Minibinder variants against a thioredoxin family protein

The target is a thioredoxin family protein, possibly a single domain of it. Its site is a stretch of loops and helices where two tryptophans sit among many charged side chains. The binder is a helical miniprotein of 83 residues. Every structure here is a computed model, and every binding outcome is a prediction rather than a measurement.

Target sequence: MEAIMARETSVVTPERFQQGFSYSTYIEQIKVNKARFEEFYRFQVKPEDAAALKELVAHPNGPAKMLVLGEDWCGDVIRGMPMLARVAEAAGLEMSIFPRDDHHDIMNEFLKNGEWMSIPVAVFYTKDHEYICHWIERPASAEREIEEIGEAIRAENPDIDEQEFGRERRTRTAARSADWQQDSVTELRELLAASIK

Starting binder sequence: LEGLSPRHREVLIELLAQIPRIEYDRGLEELLDDVSSTELERVVRRHLPEIVEEIKNIDPDSEEARAEVFDRAARRVAADLRR

Folding the sequences together gives this model.
């Protein structure tokens, strides 16, 4: 009952979905990090992944629409949203972007662990606007590796100061970002395949 | 939040929206490259009672007083994120 009522009362109507930004209009209006978004937009979906995504889209109940929540200051968004744009392009999905802090009513429907306003969020709908699934923040590999990187830096230099730690962590996480974009595509494929009825 | 006048509440809302955008030094911008929105929110919540108390005790129309509170909040958040 509650799950059915929640879906039937979603603030994300077909009309609301149309009110977001396209990727290009989102980038035109962000305040910070435009060059970094454009750098991560150089990511290309592999032909194998593009083919698999198109097969999912061809399914009668396959994805057609992708809502994205994000903010331009967030590292996970800077890495992830350009990848999501490439996924939408490769699969032929309609993409619509909403800044999180202007759309808390939408964000509140997709809280990480029912609690956190974690971004980016990618929400997938059928062409008839039926909810399929959503993906939050970062791939499992990134979640694990970021913690491991921090631990490794401190183990290698227990007396490292805060500024040097941050600089070293940023260097090592930057070196992983392309693989994390790819890991995200893999997760999206698997999630969509598992969620389509 | 209950103890704040309407004008002080506006200042708090502005601070919360601006924390991830405040460059109290070069370190915060760099730090946010690696920190999840989840961890940033967790840290902000940890410092929220202190921030609210400081906001309650300023002239909310004083640009200098607001800037000082925003700077201290940003420094506390950044220090906590570095851990």
């Amino acid at each position: 009952m509650e799950a059915i009522m929640a879906r039937e009362t979603s603030v994300v109507t077909p009309e609301r979905f149309q009110q977001g930004f396209s990727y290009s209009t989102y980038i035109e209006q962000i305040k910070v990090n435009k060059a970094r978004f454009e750098e991560f937009y150089r990511f290309q979906v592999k032909p194998e992944d593009a083919a698999a995504l198109k097969e999912l889209v061809a399914h009668p109940n396959g994805p057609a629409k992708m809502l994205v929540l994000g903010e331009d200051w967030c590292g996970d968004v800077i890495r992830g949203m350009p990848m999501l744009a490439r996924v939408a392009e490769a699969a032929g999905l309609e993409m619509s972007i909403f800044p999180r802090d202007d759309h808390h009513d939408i964000m509140n429907e997709f809280l990480k662990n029912g609690e956190w306003m974690s971004i980016p969020v990618a929400v997938f709908y059928t062409k008839d606007h039926e909810y399929i699934c959503h993906w939050i923040e970062r791939p499992a590999s990134a979640e694990r590796e970021i913690e491991e990187i921090g631990e490794a830096i401190r183990a290698e230099n227990p007396d490292i100061d805060e500024q040097e730690f941050g600089r070293e962590r940023r260097t090592r996480t930057a070196a992983r970002s392309a693989d994390w974009q790819q890991d995200s595509v893999t997760e999206l494929r698997e999630l969509l395949a598992a969620s389509i009825k | 939040l209950e103890g704040l006048s309407p004008r002080h509440r506006e200042v708090l809302i502005e601070l919360l929206a601006q924390i991830p955008r405040i460059e109290y030094d070069r370190g915060l911008e760099e730090l946010l490259d690696d920190v999840s929105s989840t961890e940033l929110e967790r840290v902000v919540r940890r410092h929220l009672p202190e921030i609210v108390e400081e906001i309650k005790n300023i002239d909310p129309d004083s640009e200098e007083a607001r800037a000082e509170v925003f700077d201290r909040a940003a420094r506390r958040v950044a220090a906590d994120l570095r851990r």

At the start, the binder's Pro20 and Arg21 in helix 1 and Leu40 in helix 3 lie against target Trp73. Acidic residues in helix 2 pair with target Arg36, Arg169 and Arg170, and helix 3 covers target Trp116.

Aspartate in place of Arg42, in helix 3, is predicted to be strongly unfavorable for binding. The arginine rests against target Trp116, whereas the variant cannot be placed reliably on the target. A short, negative side chain is probably a poor replacement for a long, positive one beside an aromatic ring. Arg42 stays.

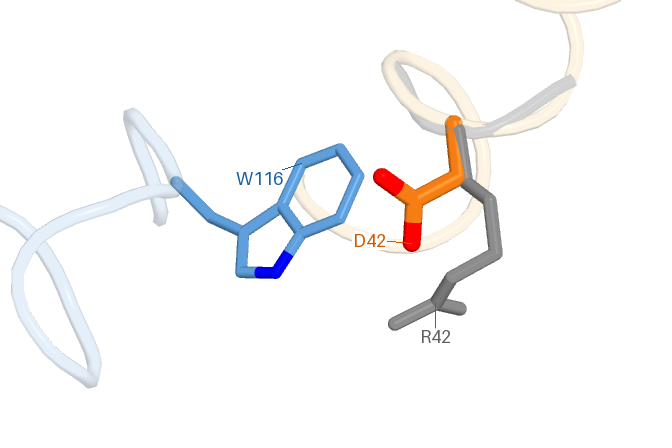
Aspartate (orange) in place of Arg42 (gray), overlaid on the earlier pose, with target Trp116 (blue). Each close-up shows one of several predicted models, with close polar atoms joined by dashes; the description keeps to bonds found in a majority of the models.

Tyrosine in place of Arg21, in helix 1, improves predicted binding. The arginine forms salt bridges with target Glu71 and Asp72 and touches Trp73. The tyrosine lies against target Val32, Asp72 and Trp73 and hydrogen-bonds to Asp72, while binder Tyr24 gains contacts with target Val32 and Asn33. A ring with a polar tip seems to suit this partly nonpolar, partly acidic patch. This becomes the best design so far.

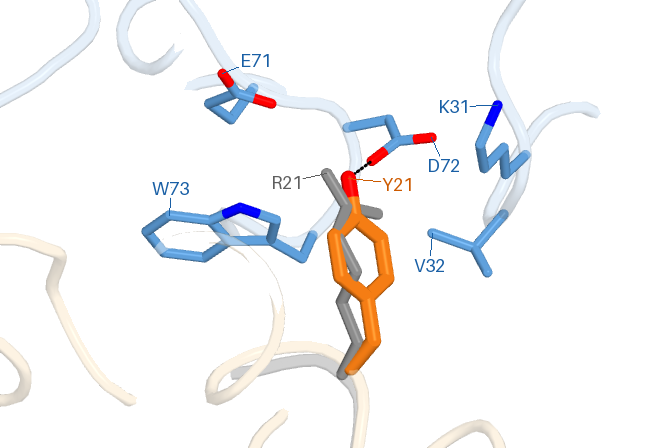
Tyrosine in place of Arg21, with target Lys31, Val32, Glu71, Asp72 and Trp73.

The takeaway for leucine in place of Ser37, at the start of helix 3, is that predicted binding deteriorates sharply. The serine fits against target Trp73 and Ile119 and hydrogen-bonds to Glu137 and the Ile119 backbone. With leucine, no dependable complex emerges, plausibly because it lacks the hydroxyl and crowds a tight spot. Ser37 is kept.

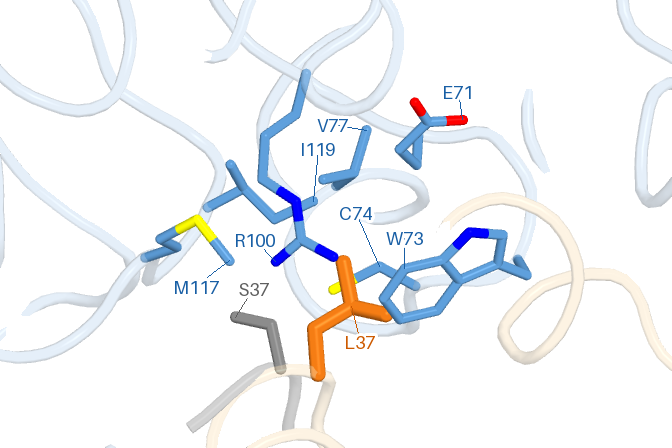
Leucine in place of Ser37, overlaid on the earlier pose, with target Trp73, Cys74, Met117 and Ile119.

Glycine in place of Glu29, in helix 2, is favorable for modelled binding. Neither residue keeps up any contact with the target, but binder Leu32 now meets target Trp73 and forms a backbone hydrogen bond with Gly75. Binder Tyr24 loses its packing with target Asn33 and Trp73, and binder Glu30 its salt bridge to target Arg167. Glycine may act indirectly, by letting the nearby backbone resettle. It is carried forward with Tyr21.

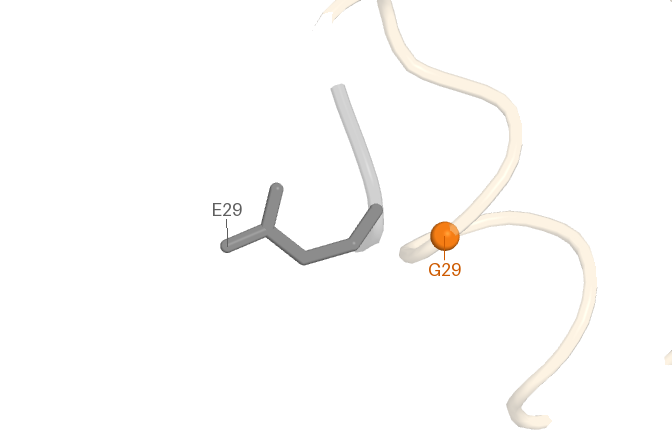
Glycine in place of Glu29, with no target residue near enough to draw.

Glutamine in place of Asp34 in helix 2, together with tryptophan in place of Glu41 in helix 3, greatly weakens predicted binding. The aspartate pairs with target Arg169 and Arg170. The glutamate lies along target Trp116 and Met117 and hydrogen-bonds to the latter's backbone. The variant has no convincing bound arrangement. Lost charge or added bulk could be responsible, and neither substitution is kept.

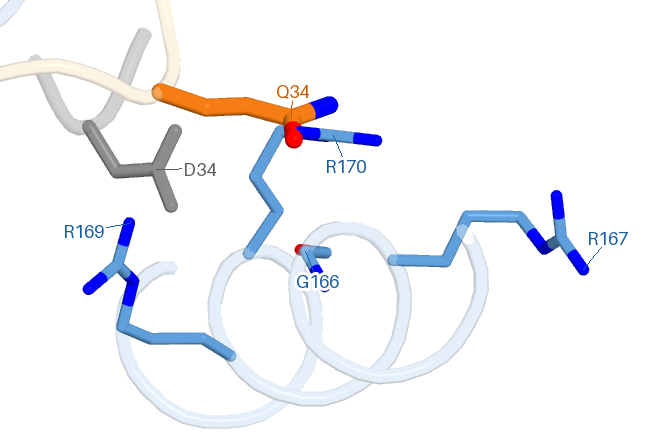
Glutamine in place of Asp34, overlaid on the earlier pose, with target Arg167, Arg169 and Arg170.

For phenylalanine in place of Asp34, the takeaway is that computed binding deteriorates. The ring touches target Arg169, but the aspartate's salt bridges are gone, as is the one from binder Glu30 to target Arg170. Nonpolar contact apparently does not repay the lost charge pairing, and Asp34 remains.

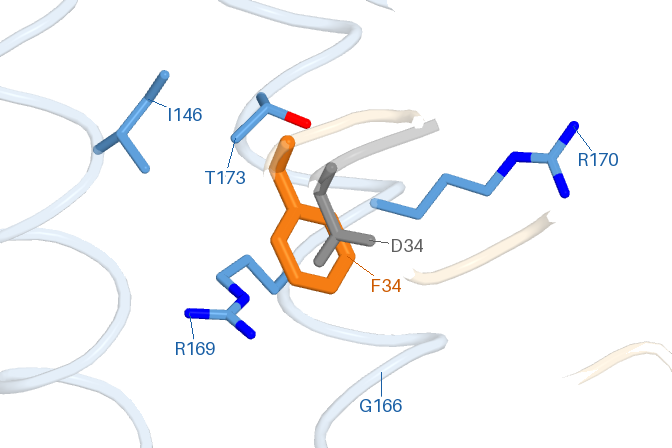
Phenylalanine in place of Asp34, with target Ile146, Arg169, Arg170 and Thr173.

Leucine in place of Pro20, in helix 1, is expected to be highly unfavorable for binding. Proline sits against target Trp73, and with leucine the binder's placement becomes uncertain. Both are nonpolar, which suggests that proline's compact shape or its hold on the backbone matters. The substitution is dropped.

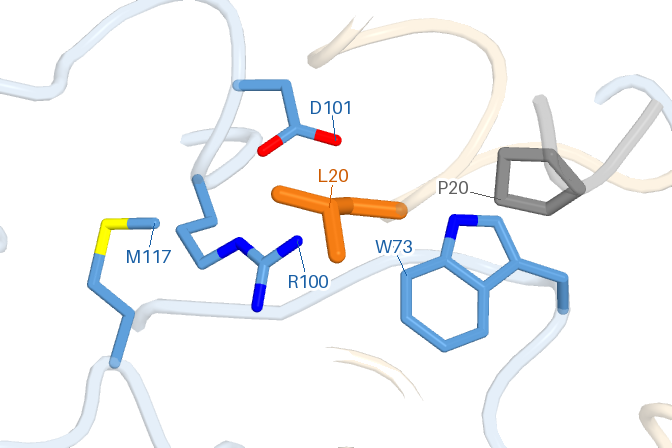
Leucine in place of Pro20, overlaid on the earlier pose, with target Trp73, Arg100, Asp101 and Met117.

Tryptophan in place of Pro20 severely weakens modelled binding. Where proline meets target Trp73, the variant offers no trustworthy interface to inspect. The large indole may not fit the space beside the target's own ring. The best design so far is unchanged.

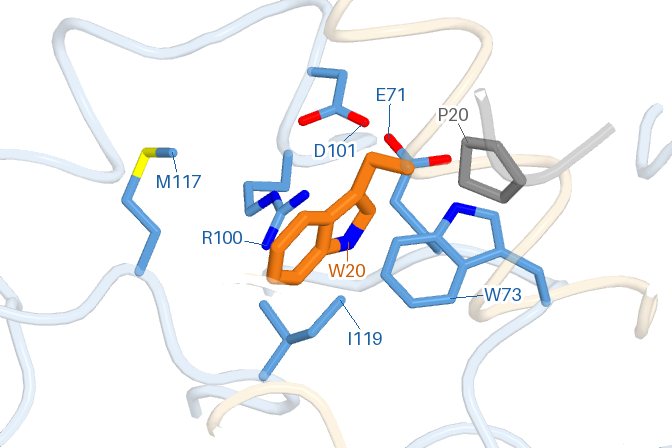
Tryptophan in place of Pro20, overlaid on the earlier pose, with target Glu71, Trp73, Arg100 and Asp101.

With threonine in place of Tyr21, the takeaway is a steep fall in predicted binding. In the best design so far, the tyrosine spans target Lys31, Val32, Asp72 and Trp73 and hydrogen-bonds to Glu71 and Asp72. Threonine makes no lasting contact, and binder Leu32 loses its backbone bond to target Gly75. A hydroxyl on so short a side chain probably cannot reach the acids. Tyr21 stays.

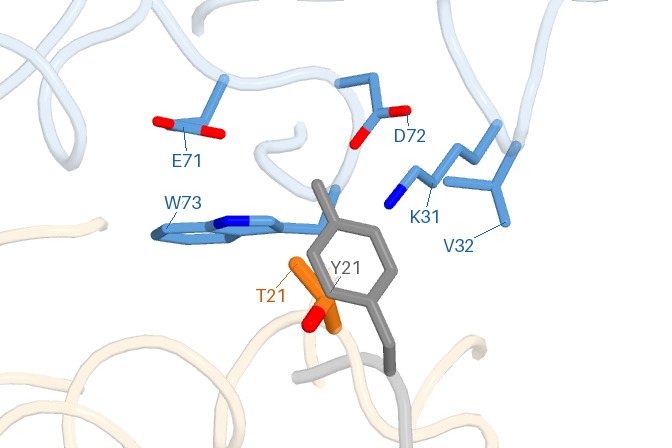
Threonine in place of Tyr21, with target Lys31, Val32, Glu71, Asp72 and Trp73.

Glycine in place of Leu15 in helix 1, combined with tyrosine in place of Leu40 in helix 3, is favorable for predicted binding. Position 15 has no consistent target contact either way, and position 40 lies against target Trp73 before and after. Binder Tyr24 regains its packing with target Asn33 and Trp73, and binder Asp34 trades its salt bridge to target Arg169 for a backbone hydrogen bond. Binder Leu32 loses its bond to target Gly75, and binder Asp33 its packing against target Arg170. Contact between aromatic rings may help, but the two substitutions cannot be told apart. Both are carried forward.

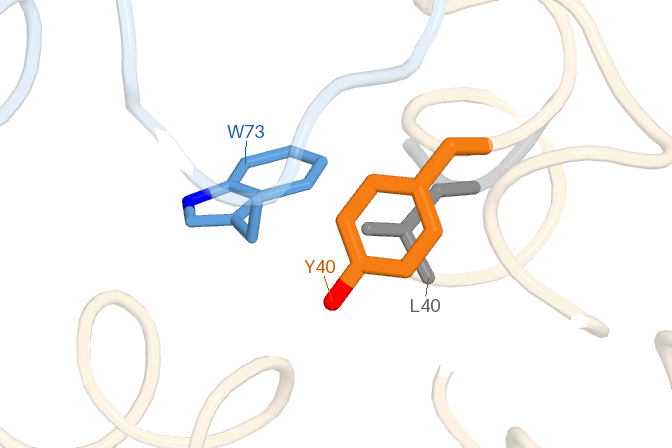
Tyrosine in place of Leu40, with target Trp73.

Glutamate in place of Ile13, in helix 1, has essentially no effect on computed binding. Isoleucine only grazes target His104, and glutamate rests against it more fully. That contact seems to add little, and Ile13 is retained.

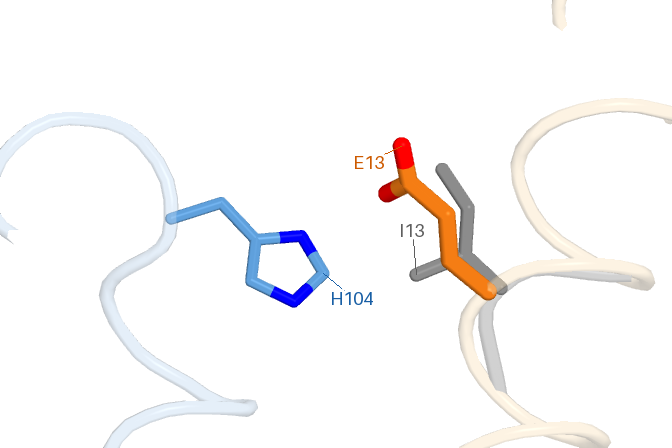
Glutamate in place of Ile13, with target His104.

The takeaway for methionine in place of Tyr21 plus leucine in place of Arg42 is that predicted binding deteriorates. Methionine still touches target Lys31, Val32 and Trp73 but lacks the hydrogen bonds to Glu71 and Asp72. Leucine, like arginine, meets target Trp116. Elsewhere, binder Ser37 loses backbone hydrogen bonds to target Asp76 and Glu137, while binder Glu41 gains a bond to the target's Met117 backbone. The missing hydroxyl or the missing charge could explain the loss, and the pair is dropped.

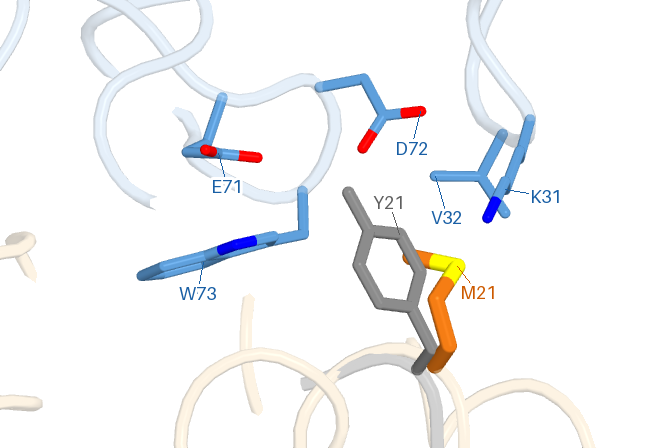
Methionine in place of Tyr21, with target Lys31, Val32, Glu71, Asp72 and Trp73.

Phenylalanine in place of Tyr40, with leucine in place of Glu41, is unfavorable for modelled binding. Phenylalanine preserves the contact with target Trp73. Leucine lies on target Trp116 and Met117 but cannot make glutamate's salt bridge to Arg100, and binder Asp34 also loses its salt bridge to target Arg170. Weaker charge pairing is a plausible cause, though neither substitution is tested alone. Tyr40 and Glu41 remain.

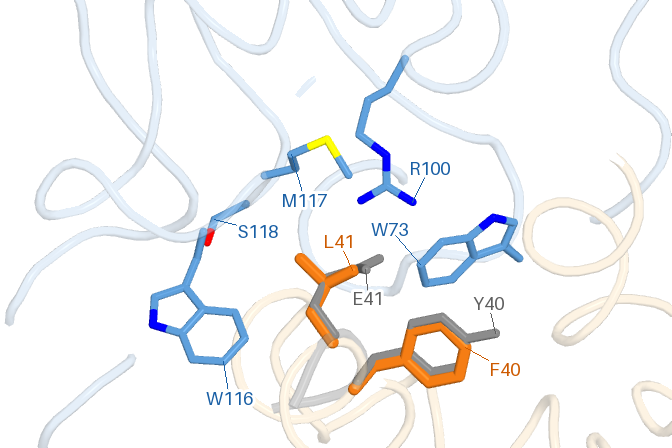
Leucine in place of Glu41 and phenylalanine in place of Tyr40, with target Trp73, Arg100, Trp116 and Met117.

Isoleucine in place of Pro20 greatly weakens predicted binding. It touches target Trp73 just as proline does, but other contacts shift. Binder Leu32 leaves that ring as binder Ser37 meets it, and binder Tyr24 loses its packing with target Asn33. These exchanges do not readily explain so large a loss. The proline is kept.

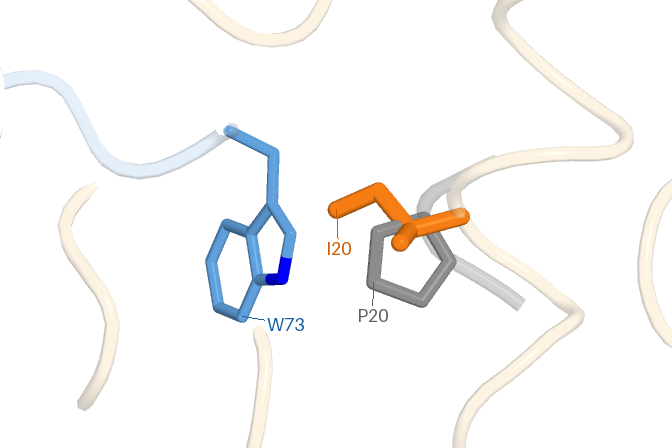
Isoleucine in place of Pro20, with target Trp73.

For tyrosine in place of Pro20, the takeaway is that computed binding deteriorates steeply. Tyrosine keeps the contact with target Trp73 and adds a hydrogen bond to Arg100, while the salt bridges of binder helix 2 rearrange and binder Tyr24 again loses its packing with target Asn33. The contacts alone do not account for the result. Proline's small, rigid ring may set a geometry that larger residues disturb, and it stays.

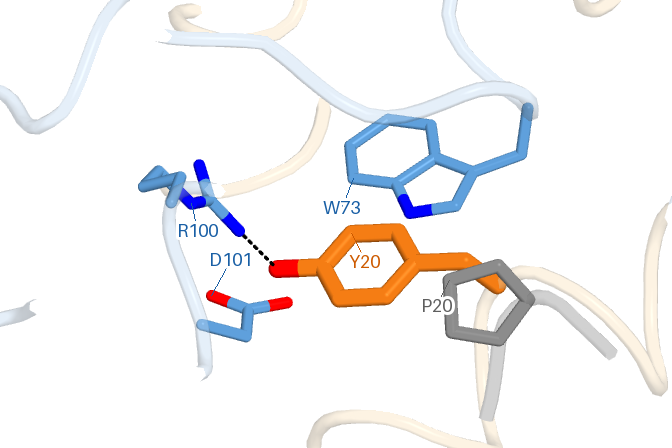
Tyrosine in place of Pro20, with target Trp73, Arg100 and Asp101.

The best design overall has glycine in place of Leu15, tyrosine in place of Arg21, glycine in place of Glu29 and tyrosine in place of Leu40. It is predicted to bind far better than the start, and its interface is modelled with confidence.

Final binder sequence: LEGLSPRHREVLIEGLAQIPYIEYDRGLGELLDDVSSTEYERVVRRHLPEIVEEIKNIDPDSEEARAEVFDRAARRVAADLRR

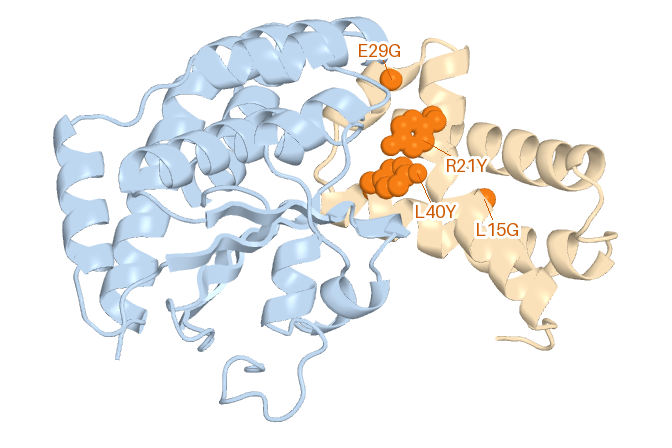
The whole final complex, with the target in pale blue, the binder in pale orange and the side chains that differ from the start as orange spheres.

The predictions favor a binder that surrounds target Trp73 with Pro20, Tyr21, Tyr24, Leu32 and Tyr40. Binder position 20 does best as proline, and position 21 as tyrosine, which both packs and reaches target Glu71 and Asp72. Glycine helps at position 29 without contacting the target, whereas Gly15 and Tyr40 are supported only as a pair.

The favored binder also offers the target's arginines acidic side chains at positions 30, 33, 34 and 41, keeps a small, hydrogen-bonding serine at 37, and lays Thr38, Glu41, Arg42 and Arg45 over target Trp116. The models argue against larger residues at 20, leucine at 37, a short side chain at 21, aspartate at 42, and trading the interface's salt bridges or hydrogen bonds for nonpolar contact alone.